# Designing a minibinder for a Brassica MD-2-related lipid-recognition domain-containing protein

Target sequence: MTCHILPAALGLGTFVNFTNCRVSYPYRRVNVTSIWIDPYPLPLREINRIKITAETNYNITLGKMILNTFSVPLVLNPVHDEFHLCRDHTVTTCPVTAGPMVINIPVVINGADHYVREYFAEILLIEELINQTMCVTFRYLVRDPEFSTGILAA

Starting minibinder: MVRKVKIEDLGTIQEIYEYILELNEYFGTLDEIYDFLIELGYDEEEVEEAYKEAKKDNDKMLFLSLVFTWDVDYLMQ

A model of the two together, with the target as the first chain:
């Protein structure tokens, strides 16, 4: 049947395990409930999205999202990405009103010249008046689409 | 003098990575880093394992990164 075709292309998404950062109180305004990556492992050199579902009891009008990406082990220079909460469309509705919210973070991992295939992500929401209102960390795998077809450096 | 910080007192992965960079710039040799990690209270068997791997290419960043990546994994539990 078709199951044998999957290794090459088709996205099986996954919920990733995550942990709140040890920074207290500011992250309590936004409660992350799930993090979804599809396809998983995340393909290199493609624009991918990390989908975060969360809840808040607060309206959030001004802020930025930060994505820090770290290699596992921590040997490569981290990548720091910033997104305006509203102008960059990282949340589906802006300003954010109290209730459920969905955050989509774009990510591109190059990785073609390194053997690193595992990364830490650290994602923060910084409100201008409050400071950090969300901080989560998680670990994820990437894959090289060219290697999944058996193309190794010949 | 380099500050002595326990990784469990750092709140983010970025802060841990910044400490790695600080130690890498401060120490000139793997042996200096070894002694410092023991002074900080890291387990000798774990430090020795990372040291052996880093010694292959005399790689201070690899040494520090291996040891402190274990702490990041601990923090994420």
């Amino acid at each position: 049947m078709t199951c044998h075709i999957l290794p090459a292309a088709l996205g099986l998404g996954t919920f990733v395990n995550f942990t709140n950062c040890r920074v207290s109180y500011p992250y309590r305004r936004v409660n992350v409930t799930s993090i979804w990556i599809d396809p998983y492992p995340l393909p290199l050199r493609e624009i991918n999205r990390i989908k975060i579902t969360a809840e808040t009891n607060y309206n959030i009008t001004l802020g930025k999202m930060i994505l820090n990406t770290f290699s596992v082990p921590l040997v490569l220079n981290p990548v720091h990405d910033e997104f305006h909460l509203c102008r960059d469309h990282t949340v589906t509705t802006c300003p954010v009103t109290a209730g459920p919210m969905v955050i989509n973070i774009p990510v591109v991992i190059n990785g073609a010249d390194h053997y690193v295939r595992e990364y830490f992500a650290e994602i923060l929401l910084i409100e201008e008046l409050i400071n950090q209102t969300m901080c989560v960390t998680f670990r994820y795998l990437v894959r090289d689409p060219e290697f999944s077809t058996g193309i190794l450096a010949a | 003098m380099v500050r002595k910080v326990k990784i469990e007192d750092l709140g983010t992965i970025q802060e841990i990575y910044e400490y790695i960079l600080e130690l890498n710039e401060y120490f000139g040799t793997l042996d200096e880093i070894y002694d410092f990690l023991i002074e900080l209270g890291y387990d000798e068997e774990e430090v020795e394992e990372a040291y052996k791997e880093a010694k292959k290419d005399n790689d201070k960043m690899l040494f520090l990164s291996l040891v402190f990546t274990w702490d990041v994994d601990y923090l994420m539990q």

Every structure and binding outcome here is a computer prediction, not a measurement.

## Helix 1 of the binder

Is binding to the target diminished in the Y17I mutant?

Prediction: Yes, severely. In the starting design, the binder's Tyr17 rests against the target's Phe70 and Pro78 and hydrogen-bonds to Asn77. With isoleucine, no reliable binding arrangement emerges. A shorter, branched side chain probably cannot replace the ring's broad face. The starting design remains the parent, the best design so far and the basis for the next mutant.

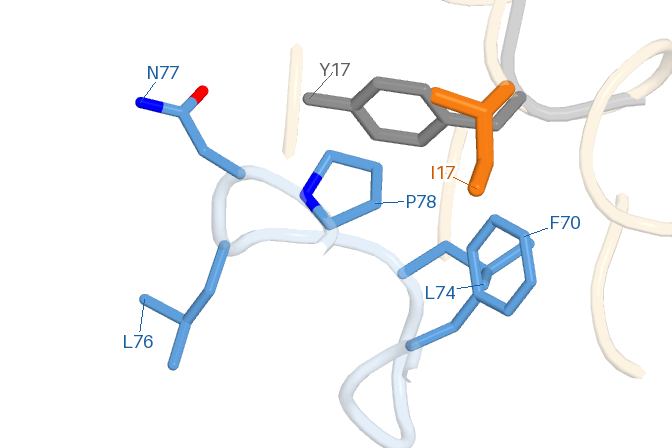
Y17I overlaid on the parent's pose near target Phe70, Asn77 and Pro78, with the old side chain gray, the new one orange and target residues blue. Each close-up shows one of several predicted models, with close polar atoms joined by dashes; the text follows the consensus of the predictions, so the two can differ.

How does I13N affect the binder's recognition of the target?

Prediction: Recognition suffers badly. The binder's Ile13 nestles among the target's Phe70, Phe120, Glu122 and Thr137, and its backbone hydrogen-bonds to Glu122. The asparagine mutant cannot be placed on the target with any certainty. Burying a polar amide against two aromatic rings is likely too costly.

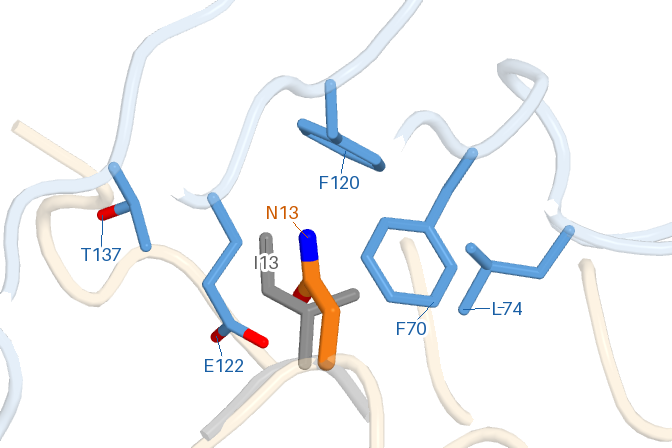
I13N overlaid on the parent's pose, with target Phe70, Phe120, Glu122 and Thr137.

## Helix 4, positions 69 and 73

How should the T69Q mutant rank against the parent in binding the target?

Prediction: Below the parent. The binder's Thr69 lies against the target's Pro73 and Phe120 and hydrogen-bonds to the backbone of Leu74. Glutamine loses that bond and only grazes the surface, which suggests that its longer side chain fits poorly here. Threonine stays.

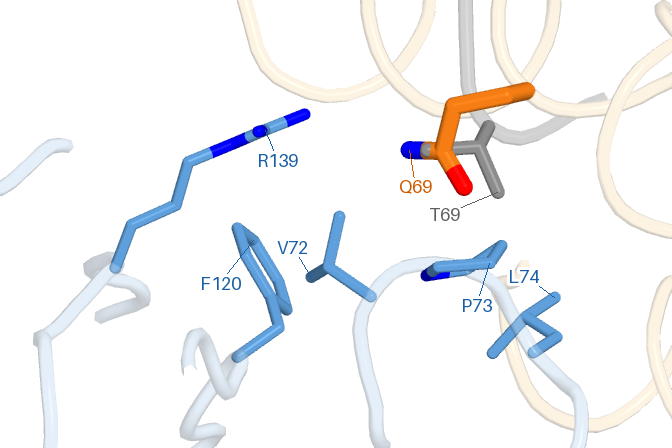
T69Q beside target Val72, Pro73, Leu74, Phe120 and Arg139.

Good or bad for binding: D73E?

Prediction: Good. The binder's Asp73 forms a salt bridge with the target's Arg139. Glutamate preserves it and also leans on the target's Phe120. The extra methylene plausibly lets the side chain cover some nonpolar surface while its charged tip still meets the arginine. This mutant becomes the parent.

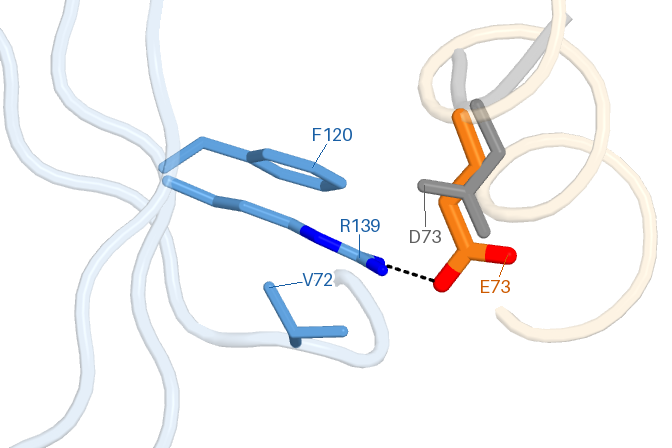
D73E with target Val72, Phe120 and Arg139.

Does the E73Q mutant bind the target less well than the parent?

Prediction: Yes, far less well. Glutamine still touches the target's Phe120, but it has no charge and the salt bridge to Arg139 disappears. Since the two side chains are nearly the same shape, the ion pair seems to be what matters. Glu73 is retained.

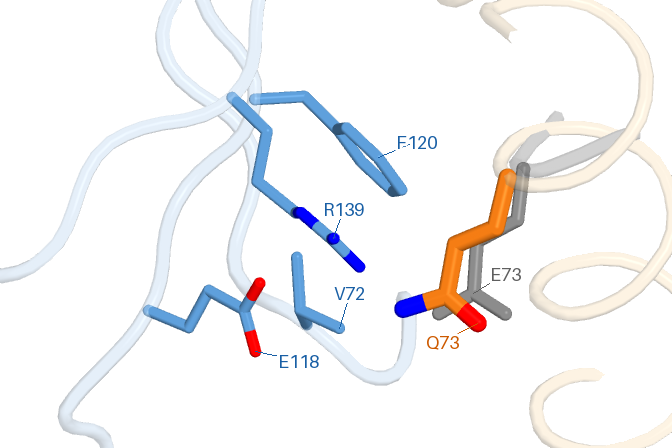
E73Q with target Glu118, Phe120 and Arg139.

## Helix 1 and the loop leading into it

What does L10F do to recognition of the target?

Prediction: Recognition improves. Leu10, in the binder's loop, has no lasting contact with the target, and phenylalanine merely brushes the target's Arg22 and Val23. The binder's Glu8 even loses its backbone hydrogen bond to Arg22, so the contacts do not explain the gain. Phe10 is carried forward.

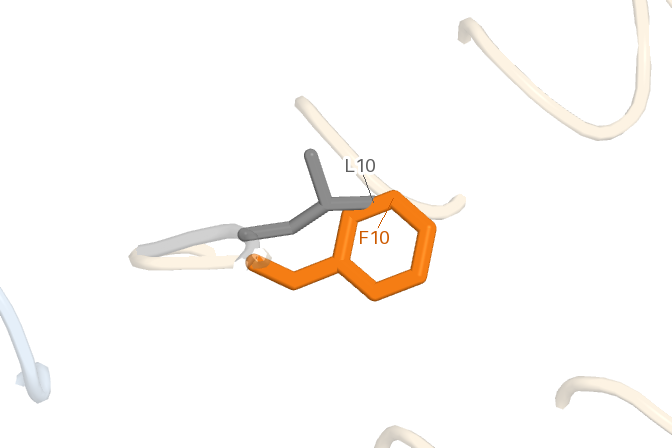
L10F, with no target residue near enough to be drawn.

Where does the Y17V mutant stand relative to the parent?

Prediction: Far below it. Valine keeps contact with the target's Phe70 but gives up both Pro78 and the hydrogen bond to Asn77. New contacts elsewhere, such as the binder's Met61 with the target's Leu76, do not compensate. As with isoleucine, a short branched side chain appears unable to span this patch.

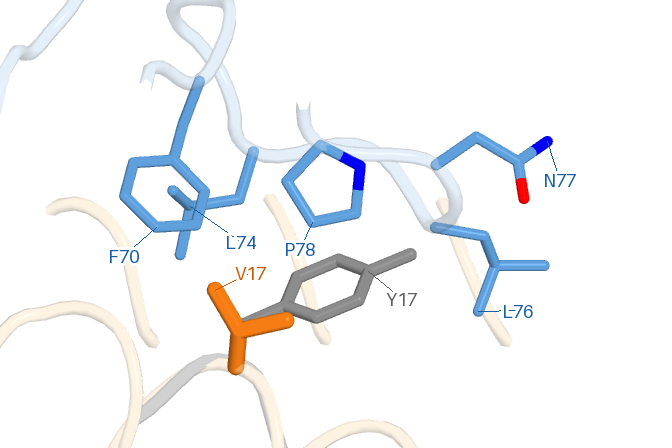
Y17V with target Phe70, Asn77 and Pro78.

## Helix 4, positions 69, 75 and 76

Is L75E good or bad for binding?

Prediction: Very bad. The binder's Leu75 sits against the target's Arg22. A glutamate might seem a natural partner for arginine, but here it leaves Arg22 and only skims Thr19, while the binder's Met76 loses its backbone hydrogen bond to Thr19. Nonpolar contact with the arginine apparently serves better than an opposite charge.

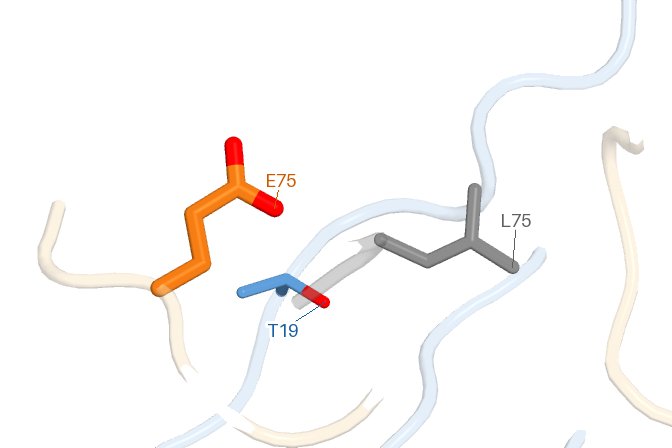
L75E near target Thr19, with the parent overlaid on the mutant's pose.

Does T69F weaken binding to the target?

Prediction: Yes, greatly. Phenylalanine meets the target's Val72 and Phe120, but threonine's contact with Pro73 and its hydrogen bond to the Leu74 backbone are gone. With both a larger polar residue and a larger nonpolar one faring worse, binder position 69 seems to call for something compact.

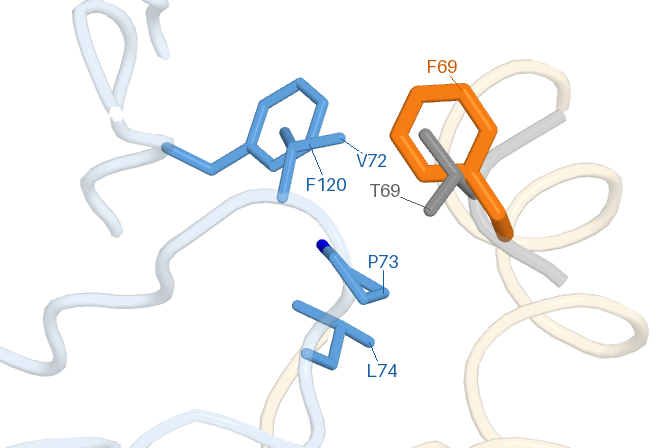
T69F with target Val72, Pro73, Leu74 and Phe120.

How well does the binder recognise the target after M76E?

Prediction: Recognition suffers heavily. The binder's Met76 reaches across the target's Phe120, Thr137 and Phe138, with a backbone hydrogen bond to Thr19. Glutamate loses all of these and simply rests against Thr19. A carboxylate is probably unwelcome on a largely nonpolar strand surface that suits flexible, greasy methionine.

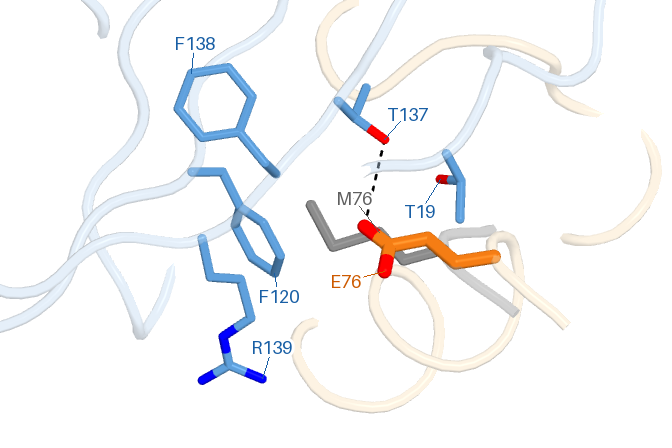
M76E with target Thr19, Phe120, Thr137 and Phe138.

## Binder positions 7, 17 and 71

How does the I7T mutant rank against the parent?

Prediction: Below it. Neither isoleucine nor threonine at this binder loop position stays in touch with the target. The binder's Thr12 and Tyr74 actually gain contacts, with the target's Cys21 and Arg22 respectively, so the interface offers no clear explanation. Ile7, which is kept, may help support the binder's own fold.

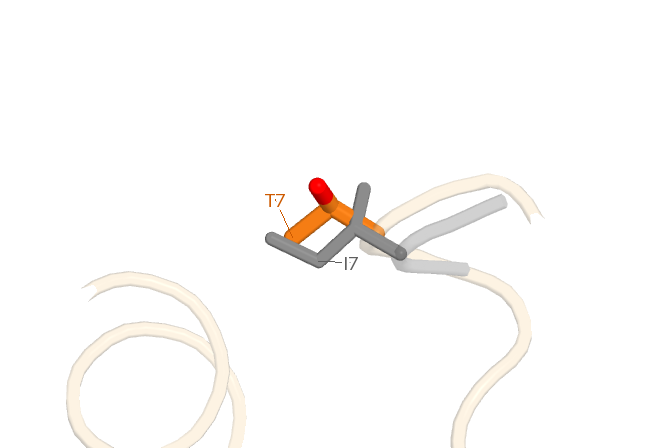
I7T, with no target residue close enough to appear.

Good or bad for binding: Y17F together with D71L?

Prediction: Good. The binder's Phe17 gives up the hydrogen bond to the target's Asn77, keeps Phe70 and Pro78, and adds Leu74. Position 71, in helix 4, has no persistent target contact as either aspartate or leucine. The binder's Phe68 now settles against the target's Phe70, Leu74 and Phe120, while its Ile13, Ile20 and Ser65 shed some contacts. The aromatic cluster may fit more snugly, but neither mutation can be credited alone. Both pass into the new parent.

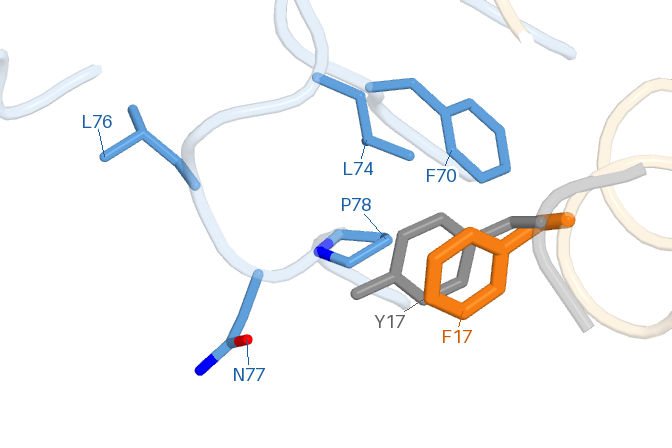
Y17F with target Phe70, Leu74, Asn77 and Pro78.

Is binding diminished in the F17W mutant?

Prediction: Yes, it is diminished. Tryptophan still touches the target's Phe70 and Pro78 but trades Leu74 for Val75. The binder's Phe68 slips off the target's Leu74 and Phe120, and its Ser65 loses a hydrogen bond to the Leu74 backbone. The double ring seems bulky enough to disturb its neighbours, so a single ring looks the best size.

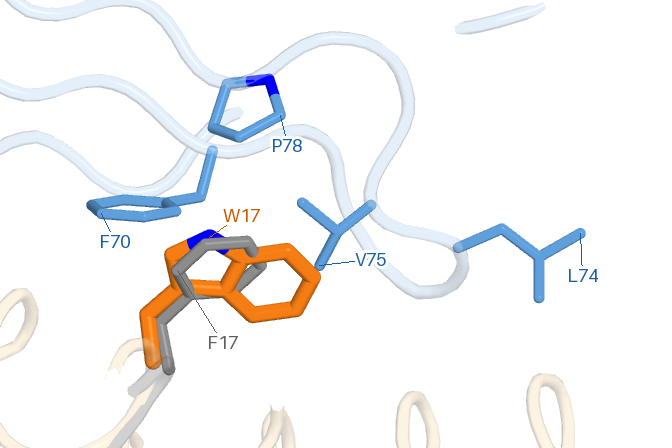
F17W with target Phe70, Leu74, Val75 and Pro78.

## Helix 4 and its neighbours

What happens to recognition when E73K is combined with L75E?

Prediction: It suffers greatly. The binder's Lys73 touches the target's Phe120 but puts a positive charge beside Arg139, where there was a salt bridge. This time the binder's Glu75 does pair with the target's Arg22, yet the binder's Phe68 loses its hold on the target's Phe70, Leu74 and Phe120. Repulsion may contribute, but L75E already fared very poorly alone, so lysine's share is unknown.

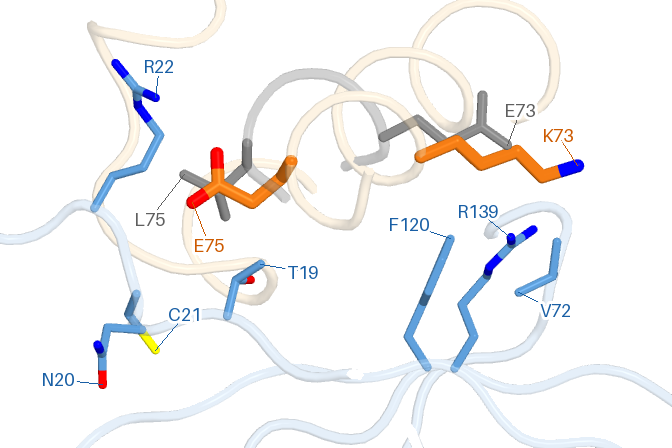
E73K and L75E with target Thr19, Arg22, Phe120 and Arg139.

Where should the mutant carrying S65H and F68M be ranked?

Prediction: Far below the parent. Ser65's hydrogen bond to the target's Leu74 backbone is lost, and histidine only glances off Asn77. Met68 touches the target's Pro78 in place of Phe70, Leu74 and Phe120. The whole binder shifts: its Phe17 leaves the target's Phe70, and its Gln14 finds the target's Ile66, Asn68 and Leu124. Either mutation could be what dislodges it.

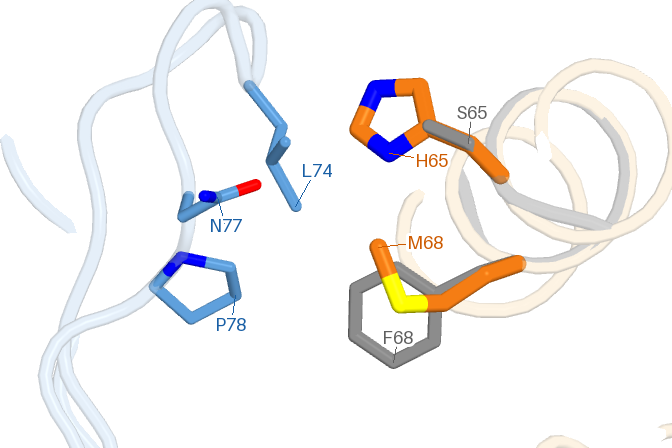
S65H and F68M near target Leu74, Asn77 and Pro78, with the parent overlaid on the mutant's pose.

Are I13M and F68W, made together, good or bad for binding?

Prediction: Very bad. The binder's Met13 keeps isoleucine's contacts and adds the target's Phe120, while Trp68 touches the same target residues as Phe68. The only contact lost is between the binder's Thr69 and the target's Phe120, which hardly accounts for so large a drop. Crowding is possible, but cannot be pinned on either mutation.

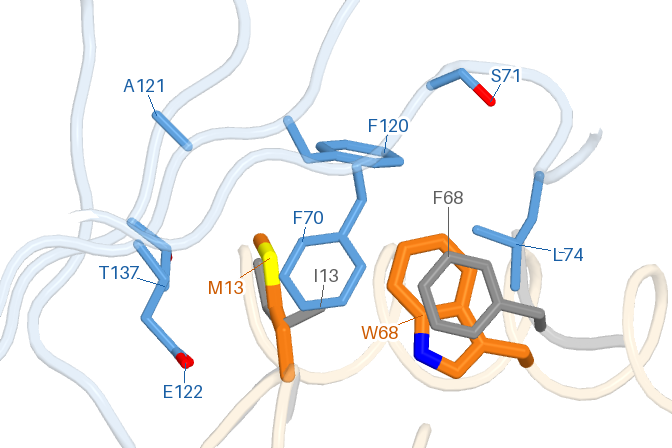
I13M and F68W with target Phe70, Leu74, Phe120, Glu122 and Thr137.

## The binder's loop and helix 4

Does the F10L mutant lose binding strength?

Prediction: No, binding is essentially undiminished. Leucine gives up a faint touch on the target's Arg22, and the binder's Thr12 no longer rests on the target's Glu122. The earlier advantage of phenylalanine thus seems to depend on the surrounding sequence, or to be less secure than it looked. The parent keeps Phe10.

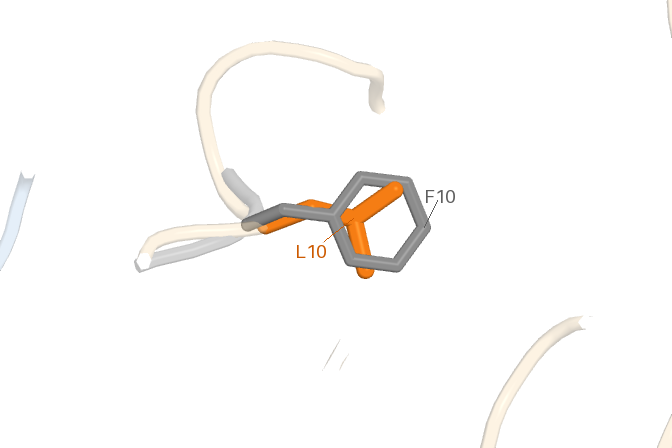
F10L, with no target residue within drawing range.

What is the effect of E73R on recognition of the target?

Prediction: Recognition looks much the same. The binder's Arg73 gives up the salt bridge with the target's Arg139 and forms one with Glu118 instead. The binder's Glu8 also regains its backbone hydrogen bond to the target's Arg22. Position 73 apparently accepts either charge if it finds a partner, which neither glutamine nor lysine did. Glu73 remains.

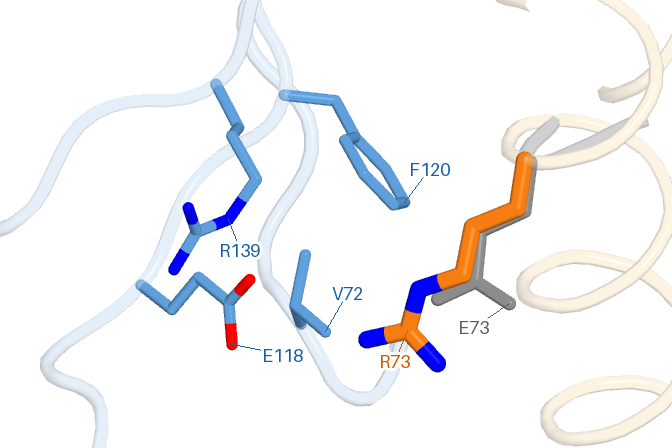
E73R with target Glu118, Phe120 and Arg139.

How does the mutant with S65A and F68Y compare with the parent?

Prediction: It ranks far below. Alanine lacks the hydroxyl that Ser65 offers the target's Leu74 backbone, and tyrosine adds a hydroxyl to a ring that lay among the target's Phe70, Leu74 and Phe120. No dependable bound arrangement is found. Either change could be costly, and this mutant does not separate them.

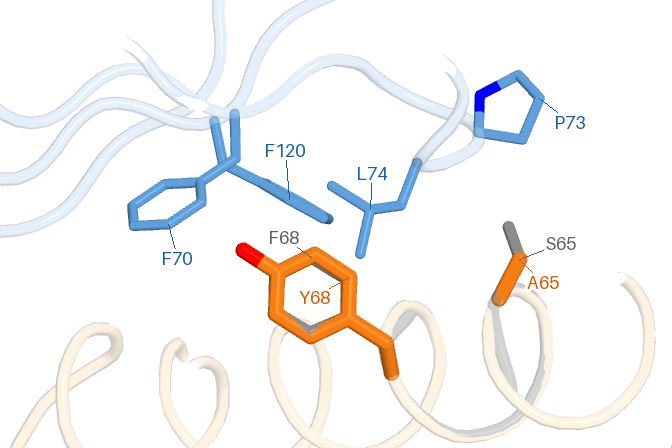
S65A and F68Y overlaid on the parent's pose, with target Phe70, Pro73, Leu74 and Phe120.

## The whole interface

The best design carries L10F, Y17F, D71L and D73E. It is predicted to bind far better than the starting design, with a confidently modelled interface.

Final sequence: MVRKVKIEDFGTIQEIFEYILELNEYFGTLDEIYDFLIELGYDEEEVEEAYKEAKKDNDKMLFLSLVFTWLVEYLMQ

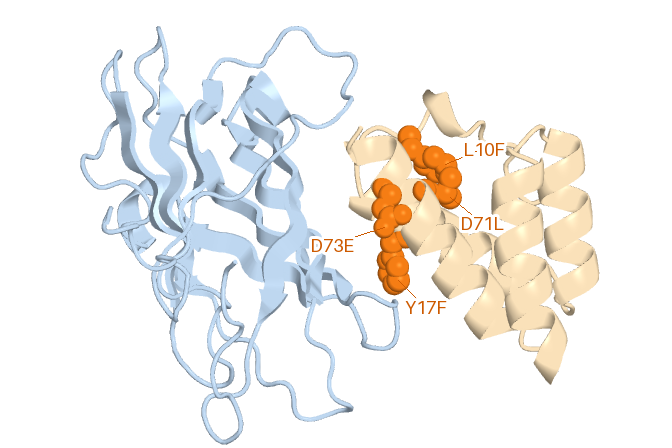
The final complex, with the target pale blue, the binder pale orange and the side chains that differ from the start as orange spheres.

The predictions favor a binder that covers the target's Phe70, Leu74, Pro78 and Phe120 with closely fitting nonpolar side chains: isoleucine at binder position 13, a single aromatic ring at 17 and methionine at 76. Phe68 belongs to this cluster, and Ser65 hydrogen-bonds to the target's Leu74 backbone. Both look worth keeping, although they are only ever changed alongside another mutation.

Around that core, the predictions favor compact threonine at binder position 69, leucine at 75 against the target's Arg22, and a paired charge at 73, either glutamate facing the target's Arg139 or arginine facing Glu118. Ile7 is preferred to threonine despite making no steady target contact, while the case for Phe10 is less firm.

They disfavor asparagine at binder position 13, short branched residues or tryptophan at 17, larger side chains at 69, neutral glutamine at 73, and glutamate at 75 or 76.